# Mutations at the interface of a minibinder and a bacterial calcium-binding protein

The binder covered an acidic surface of its target, a bacterial calcium-binding protein, where aspartates and glutamates surrounded a largely helical patch of methionine, isoleucine and tyrosine side chains. All structures and effects described here were computed by prediction, not measured.

Target sequence: MGQPREESDREHRIADEVIVDAYDSIERAMSWYYYLEAKLRFPFAASCIVRRQSSPLKVGERIEVVGLASEDECMSEVLVVVTRSETNLAVPLGQLKCDSGDEQTCRAVEDWHYWLARGYAF

Starting binder sequence: MTEAELEAEMLRLKNSGLDAYIDGFAAALKSGKITAVEMFKMYRKLNGSKNPIPFYKLVRRRIAA

Co-folded model of the target and the binder:
Amino acid sequence: MGQPREESDREHRIADEVIVDAYDSIERAMSWYYYLEAKLRFPFAASCIVRRQSSPLKVGERIEVVGLASEDECMSEVLVVVTRSETNLAVPLGQLKCDSGDEQTCRAVEDWHYWLARGYAF
Amino acid sequence: MTEAELEAEMLRLKNSGLDAYIDGFAAALKSGKITAVEMFKMYRKLNGSKNPIPFYKLVRRRIAA
Repeated sequence: MGQPREESDREHRIADEVIVDAYDSIERAMSWYYYLEAKLRFPFAASCIVRRQSSPLKVGERIEVVGLASEDECMSEVLVVVTRSETNLAVPLGQLKCDSGDEQTCRAVEDWHYWLARGYAF
Repeated sequence: MTEAELEAEMLRLKNSGLDAYIDGFAAALKSGKITAVEMFKMYRKLNGSKNPIPFYKLVRRRIAA
């Protein structure tokens, strides 16, 4: 649970910089896509925090994130491209915690996690 | 109309002015010639990878008017 001020700042950032009066799933998905594209600096180190059926990553596994997947691949959730043992694969960003990246990058990953926790409640 | 043909037309409209550019995308979306995602990709290609969402909002308002 974040501090009240940090949650307020994140809510304002998402409302003002990401969603900005978005009202359908395509606009919300692509608003997130282009926000993350602008804020994430690749590569950055991340670790898996949750298992997903669609991903071979194991909890605790450390990997390098090298990009966003395409717009078409991110219609339902944000996917990122990770390098794992010199092979690339797309995995949900929600599966990952930012371990080593600049402050802007890690904050943007945390903004996405916050949205996932609250966005699926709409 | 092919994606390349539509792209060339949008570039021409861009060079004609903002209202023509907005109207061109509005017509293409309204007629179903492109999807919103295809528009985002095309806009970025023509505008140096600029965030298409603010422009898309102008297009949507033009469609609704």

The 65-residue binder engaged through its third and fourth helices. Its Val37, Phe40, Pro52 and Ile53 together covered target Ile26, Met30, Tyr34 and Met75, while its Lys41, Arg44, Lys57 and Arg60 formed salt bridges with the surrounding carboxylates. This design was the first running best, and each variant was made by mutating the running best of the moment.

1. Following mutation of proline 52 to tyrosine and isoleucine 53 to arginine, the target was predicted to be bound far worse than by the running best. Both original residues had rested against target Tyr34, and the variant could not be placed reliably. The larger side chains may not have fitted there.

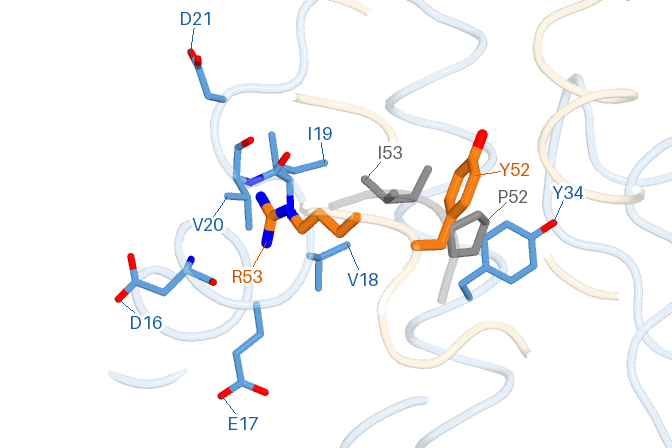
Tyr52 and Arg53 laid onto the earlier pose near target Val20, Asp21 and Tyr34, with old side chains gray, new ones orange and target residues blue. Only one of the repeated predictions is pictured each time, with dashes for its possible hydrogen bonds; the description keeps to bonds found in a majority of the models.

2. By the model's reckoning, the variant with valine 37 to leucine and isoleucine 53 to methionine was a stronger binder than the running best. Leu37 kept valine's contact with target Met75 and also reached Met30, while binder Met53 exchanged target Met30 for Glu27 and stayed against Tyr34. Better nonpolar packing may have outweighed the lost salt bridge between binder Lys57 and target Glu27. Both mutations were carried forward.

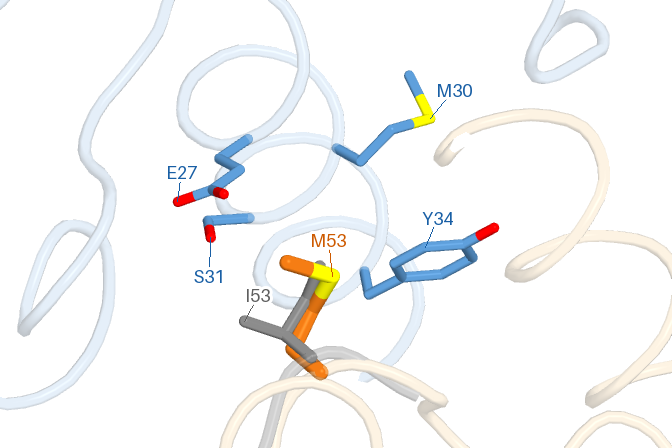
Isoleucine 53 to methionine, with target Glu27, Met30 and Tyr34.

3. The binder bearing arginine 44 to lysine and methionine 53 to tyrosine greatly underperformed the running best in prediction. Arg44 had bridged target Glu37 and Glu71, and both replaced residues had touched target Tyr34. No dependable complex emerged to explain the loss.

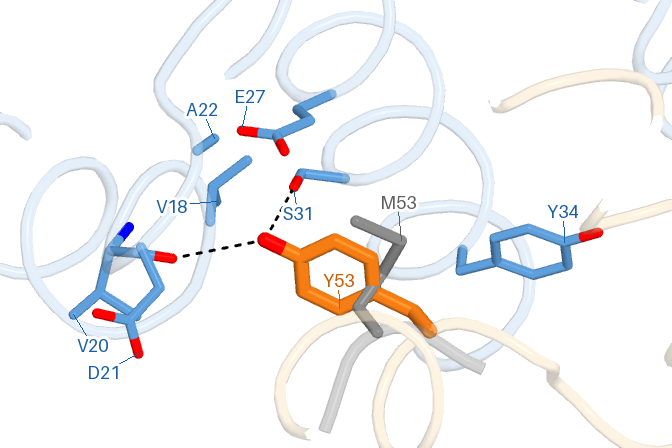
Methionine 53 to tyrosine, with target Asp21, Glu27 and Tyr34.

4. After mutation of tyrosine 56 to leucine and arginine 60 to glutamate, the binder was expected to bind far more loosely. Leu56 lacked tyrosine's hydrogen bond to target Glu27, and binder Glu60 replaced a salt bridge to that residue with a nearby negative charge, suggesting repulsion.

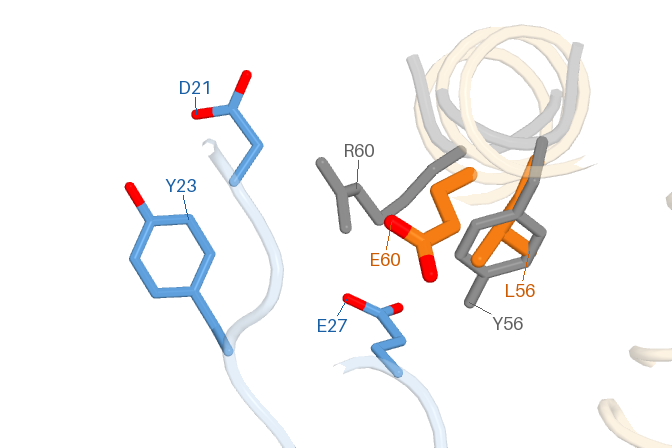
Tyrosine 56 to leucine and arginine 60 to glutamate, with target Glu27.

5. The computed affinity conferred by leucine 37 to methionine and asparagine 51 to glycine trailed that of the running best by far. Leu37 had met target Met30 and Met75, and binder Asn51 had met target Tyr34. Glycine may have loosened the binder's loop, but the variant's placement was too uncertain to tell.

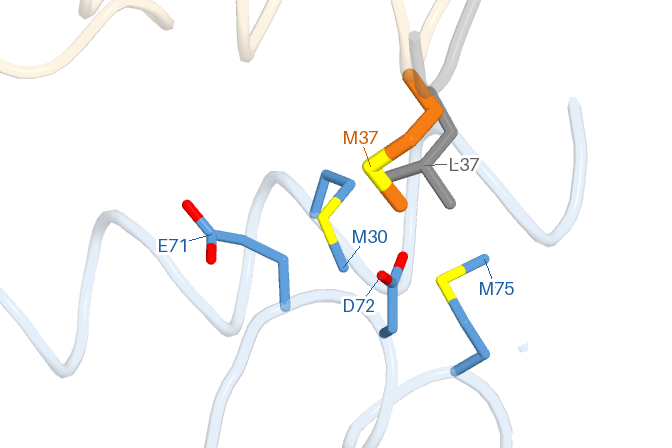
Leucine 37 to methionine, with target Met30 and Met75.

6. Following mutation of asparagine 51 to aspartate and arginine 60 to phenylalanine, predicted binding was far worse than for the running best. Asp51 only grazed target Tyr34. Binder Phe60 lost arginine's salt bridge to target Glu27 and hydrogen bond to the Asp21 backbone. Both mutations made the binder more negative, probably a handicap on this surface.

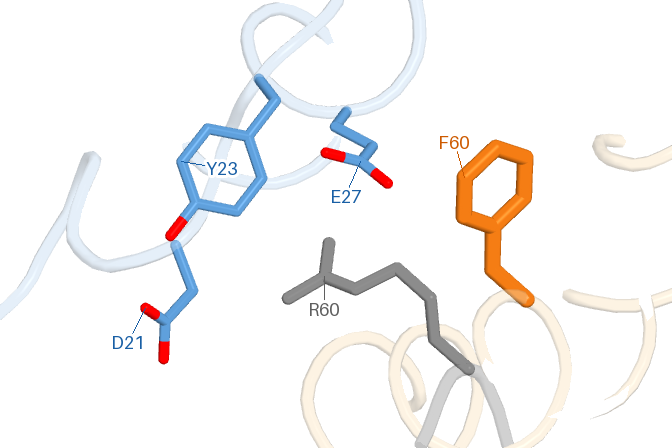
Arginine 60 to phenylalanine, with target Asp21, Tyr23 and Glu27.

7. As modelled, the variant with tyrosine 21 to methionine and arginine 44 to lysine was a much weaker binder than the running best. Binder position 21 had no stable target contact in either form, and Lys44 kept arginine's partners. Only the hydrogen bond from binder Arg60 to target Asp21 disappeared, leaving so large a loss mostly unexplained.

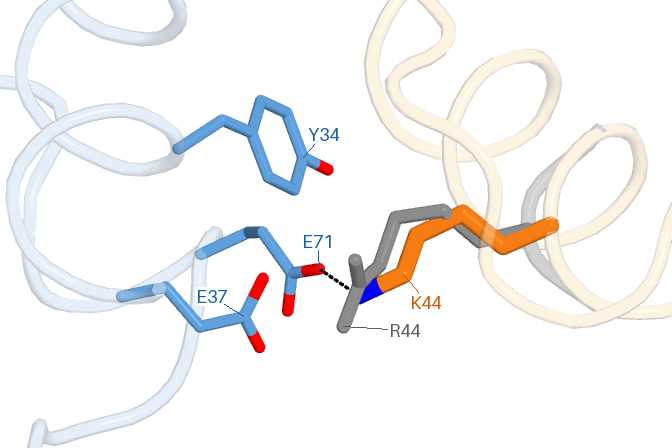
Arginine 44 to lysine, with target Tyr34, Glu37 and Glu71.

8. The binder bearing leucine 37 to histidine and asparagine 51 to glutamine fell far short of the running best in prediction. It found no trustworthy position on the target. Polar histidine may have been a poor substitute for leucine against target Met30 and Met75.

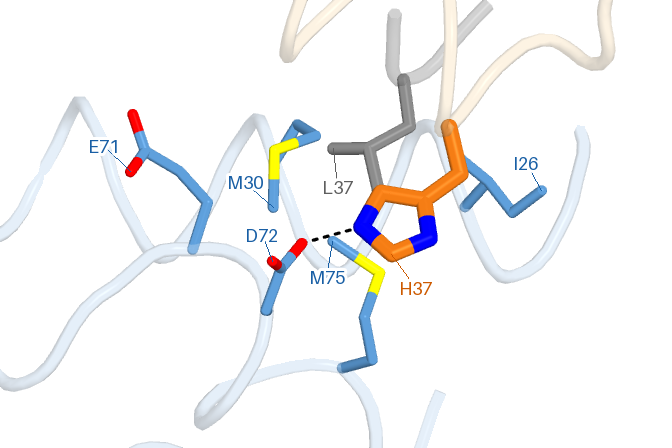
Leucine 37 to histidine, with target Met30, Asp72 and Met75.

9. After mutation of arginine 44 to tyrosine and lysine 57 to arginine, binding was expected to be much looser. Tyr44 offered a hydrogen bond to target Glu37 in place of salt bridges to Glu37 and Glu71, and binder Arg57 lost lysine's hydrogen bond to the target's Val20 backbone. Either loss could have mattered.

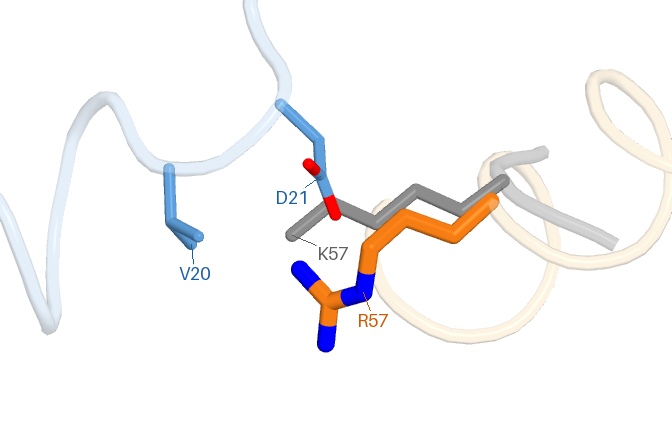
Lysine 57 to arginine, with target Val20 and Asp21.

10. The predicted affinity conferred by leucine 37 to tyrosine and arginine 60 to isoleucine lay far below that of the running best. Tyr37 left target Met30 for Glu71 and Asp72, and binder Lys41 lost its salt bridge to the latter, perhaps through crowding. Binder Ile60 made no lasting contact.

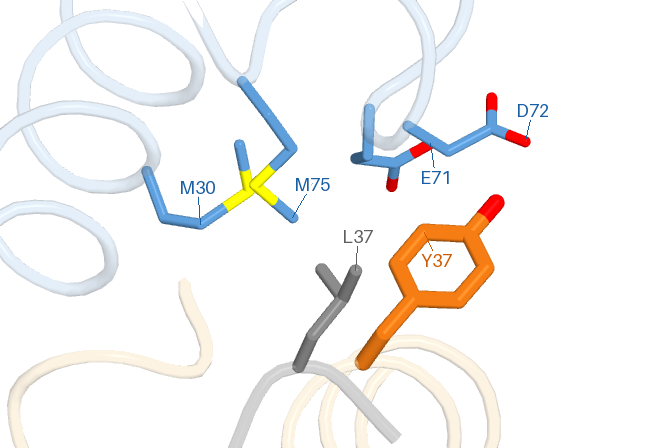
Leucine 37 to tyrosine, with target Met30, Glu71, Asp72 and Met75.

11. Following mutation of proline 52 to tyrosine and methionine 53 to valine, the target was predicted to be held far less well than by the running best. The bound arrangement was uncertain. As in variant 1, replacing this pair may have disturbed the fit against target Tyr34.

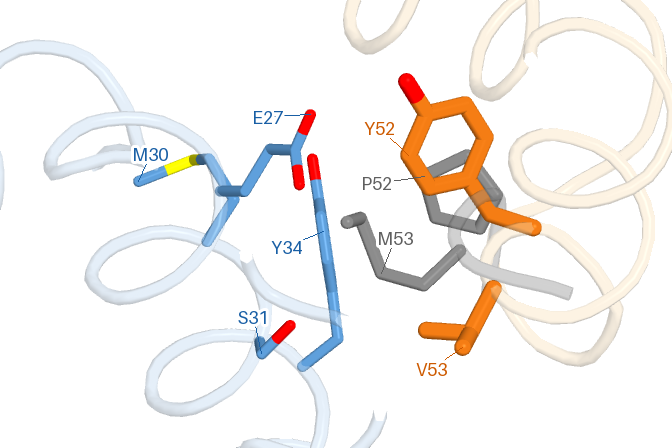
Tyr52 and Val53 laid onto the earlier pose near target Glu27 and Tyr34.

12. By the model's reckoning, leucine 37 to isoleucine with methionine 53 to tyrosine gave a far weaker binder than the running best. The original residues had spanned target Glu27, Met30, Tyr34 and Met75. As with variant 3, which shared Tyr53, no reliable complex was obtained, although neither variant isolated that mutation.

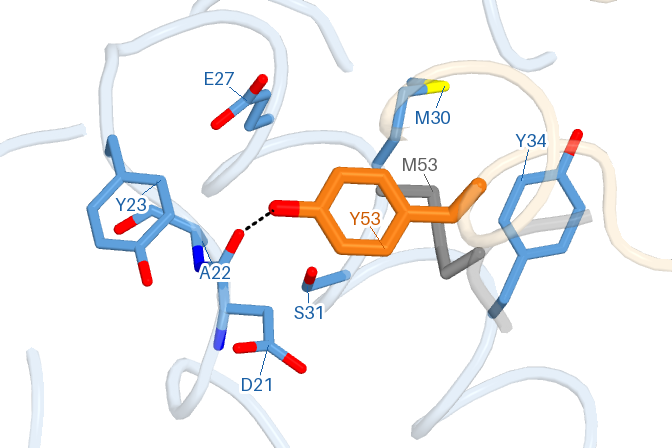
Methionine 53 to tyrosine, with target Glu27, Met30 and Tyr34.

13. The binder bearing alanine 36 to lysine and lysine 50 to glutamate greatly outperformed the running best in prediction. Ala36, in the third helix, had made no persistent contact, whereas Lys36 formed salt bridges with target Asp24 and Glu27. Binder loop position 50 had no stable partner before or after. The new bridges were thus the likelier cause, though never tested alone. Both mutations were carried forward.

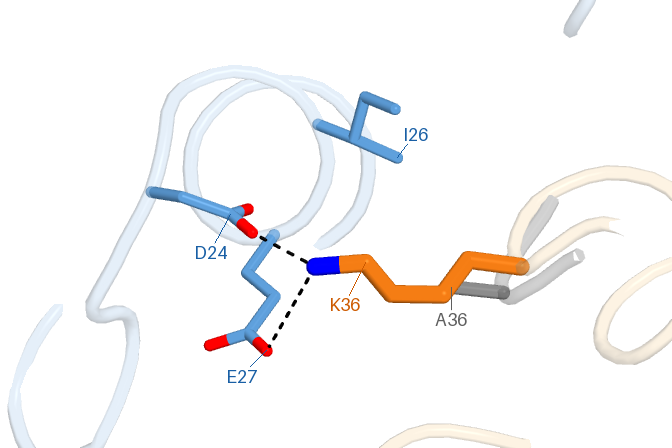
Alanine 36 to lysine, with target Asp24, Ile26 and Glu27.

14. After mutation of lysine 36 to arginine and arginine 60 to lysine, the binder was expected to bind more loosely than the new running best. Both positions kept their salt bridges, but Lys60 lacked arginine's contact with target Tyr23, and binder Leu37 lost target Met30. Shape apparently mattered alongside charge.

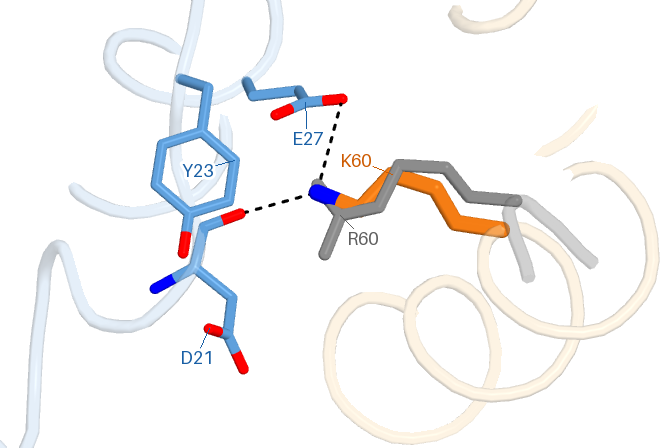
Arginine 60 to lysine, with target Asp21, Tyr23 and Glu27.

15. The modelled affinity conferred by proline 52 to valine and lysine 57 to glutamate trailed that of the running best widely. Val52 still touched target Tyr34. Binder Lys57 had by now formed a salt bridge with target Asp21, and Glu57 put a like charge there, a plausible source of the loss.

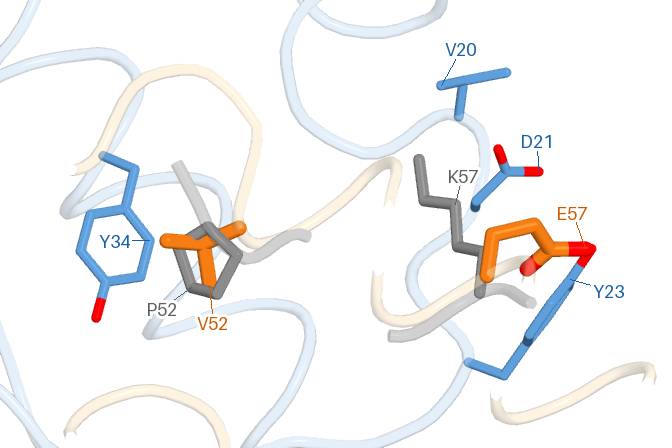
Proline 52 to valine and lysine 57 to glutamate, with target Asp21 and Tyr34.

16. Following mutation of methionine 53 to tyrosine and arginine 60 to lysine, predicted binding was far worse than for the running best. Tyr53 touched more of the target than methionine had, adding hydrogen bonds to its Ser31 and Glu27 backbone, while binder Lys60 again missed target Tyr23. The added contacts did not explain the outcome, though accommodating the ring may have been costly.

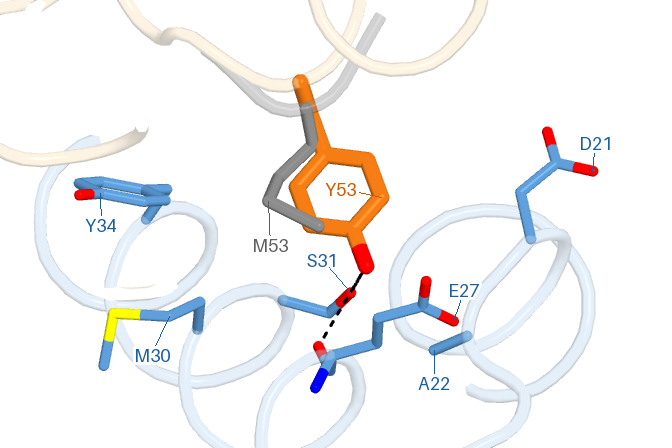
Methionine 53 to tyrosine, with target Asp21, Glu27, Met30 and Ser31.

17. As computed, the variant with lysine 41 to leucine and asparagine 51 to histidine was a much weaker binder than the running best. Leu41 touched target Glu71 but gave up the salt bridge to Asp72. Binder His51 stayed against target Tyr34, yet binder Met53 and Leu37 both lost contacts, suggesting a wider disturbance.

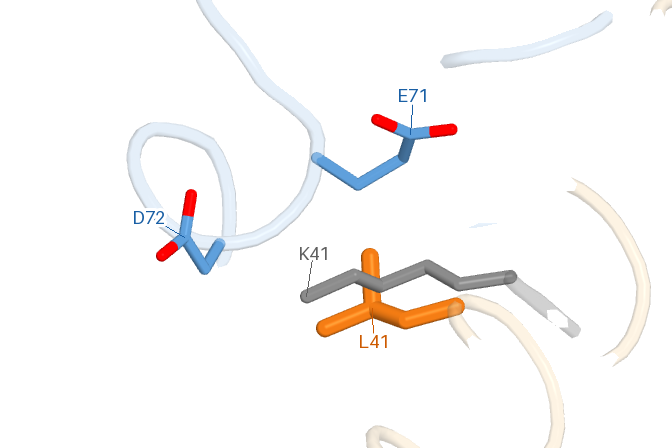
Lysine 41 to leucine, with target Glu71 and Asp72.

18. After mutation of lysine 36 to histidine and arginine 60 to tyrosine, binding was expected to be far looser. The new rings merely brushed target Ile26 and Glu27, respectively. Losing the salt bridges at both positions probably accounted for the decline.

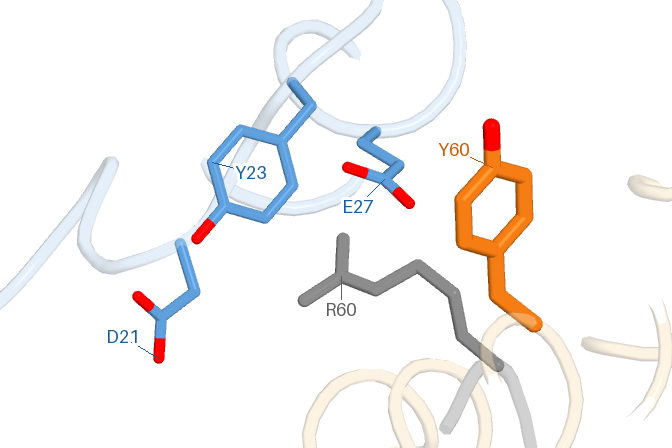
Arginine 60 to tyrosine, with target Asp21, Tyr23 and Glu27.

19. The predicted affinity conferred by phenylalanine 40 to aspartate and tyrosine 56 to leucine fell far below that of the running best. Asp40 kept contact with target Met30 and gained a hydrogen bond to Tyr34, but lay near Glu71, which probably repelled it. Binder Leu56 again lacked the hydrogen bond to target Glu27.

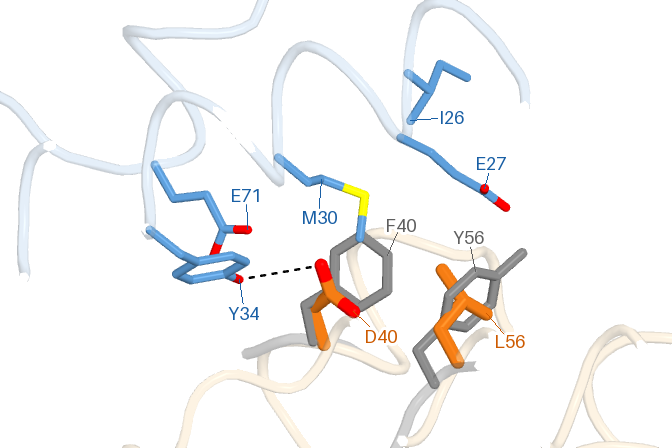
Phenylalanine 40 to aspartate and tyrosine 56 to leucine, with target Glu27, Tyr34 and Glu71.

The best design overall was variant 13, which carried Lys36, Leu37, Glu50 and Met53. Its interface was confidently modelled, and it was predicted to bind far better than the starting design.

Final binder sequence: MTEAELEAEMLRLKNSGLDAYIDGFAAALKSGKITKLEMFKMYRKLNGSENPMPFYKLVRRRIAA

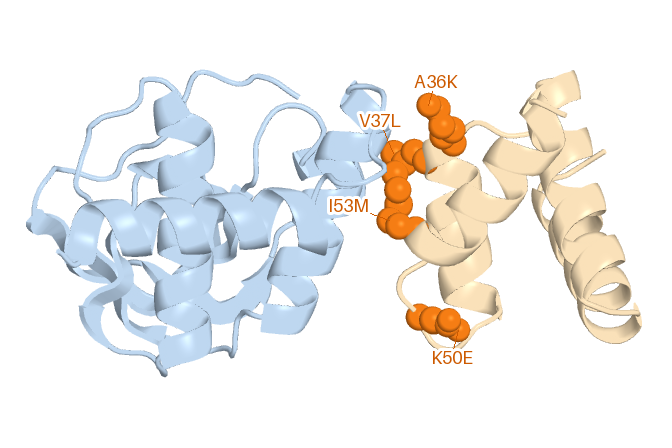
The final complex, with the target pale blue, the binder pale orange and the mutated side chains as orange spheres.

The predictions favored a nonpolar centre with a positively charged rim. At the centre, they preferred leucine at binder position 37 against target Met30 and Met75, phenylalanine at 40 against Met30, and asparagine, proline and methionine at 51 to 53 against Tyr34. At the rim, they favored lysines at binder positions 36 (for target Asp24 and Glu27), 41 (for Asp72) and 57 (for Asp21), arginines at 44 (for Glu37 and Glu71) and 60 (for Glu27, Tyr23 and the Asp21 backbone), and a tyrosine at 56 to hydrogen-bond with Glu27.

They disfavored acidic residues at binder positions 40, 57 and 60, aromatic rings at 37, 52 and 53, and the removal of charge from the rim. Even variants exchanging lysine and arginine fared worse. Because mutations always came in pairs, these preferences for individual positions remained inferences.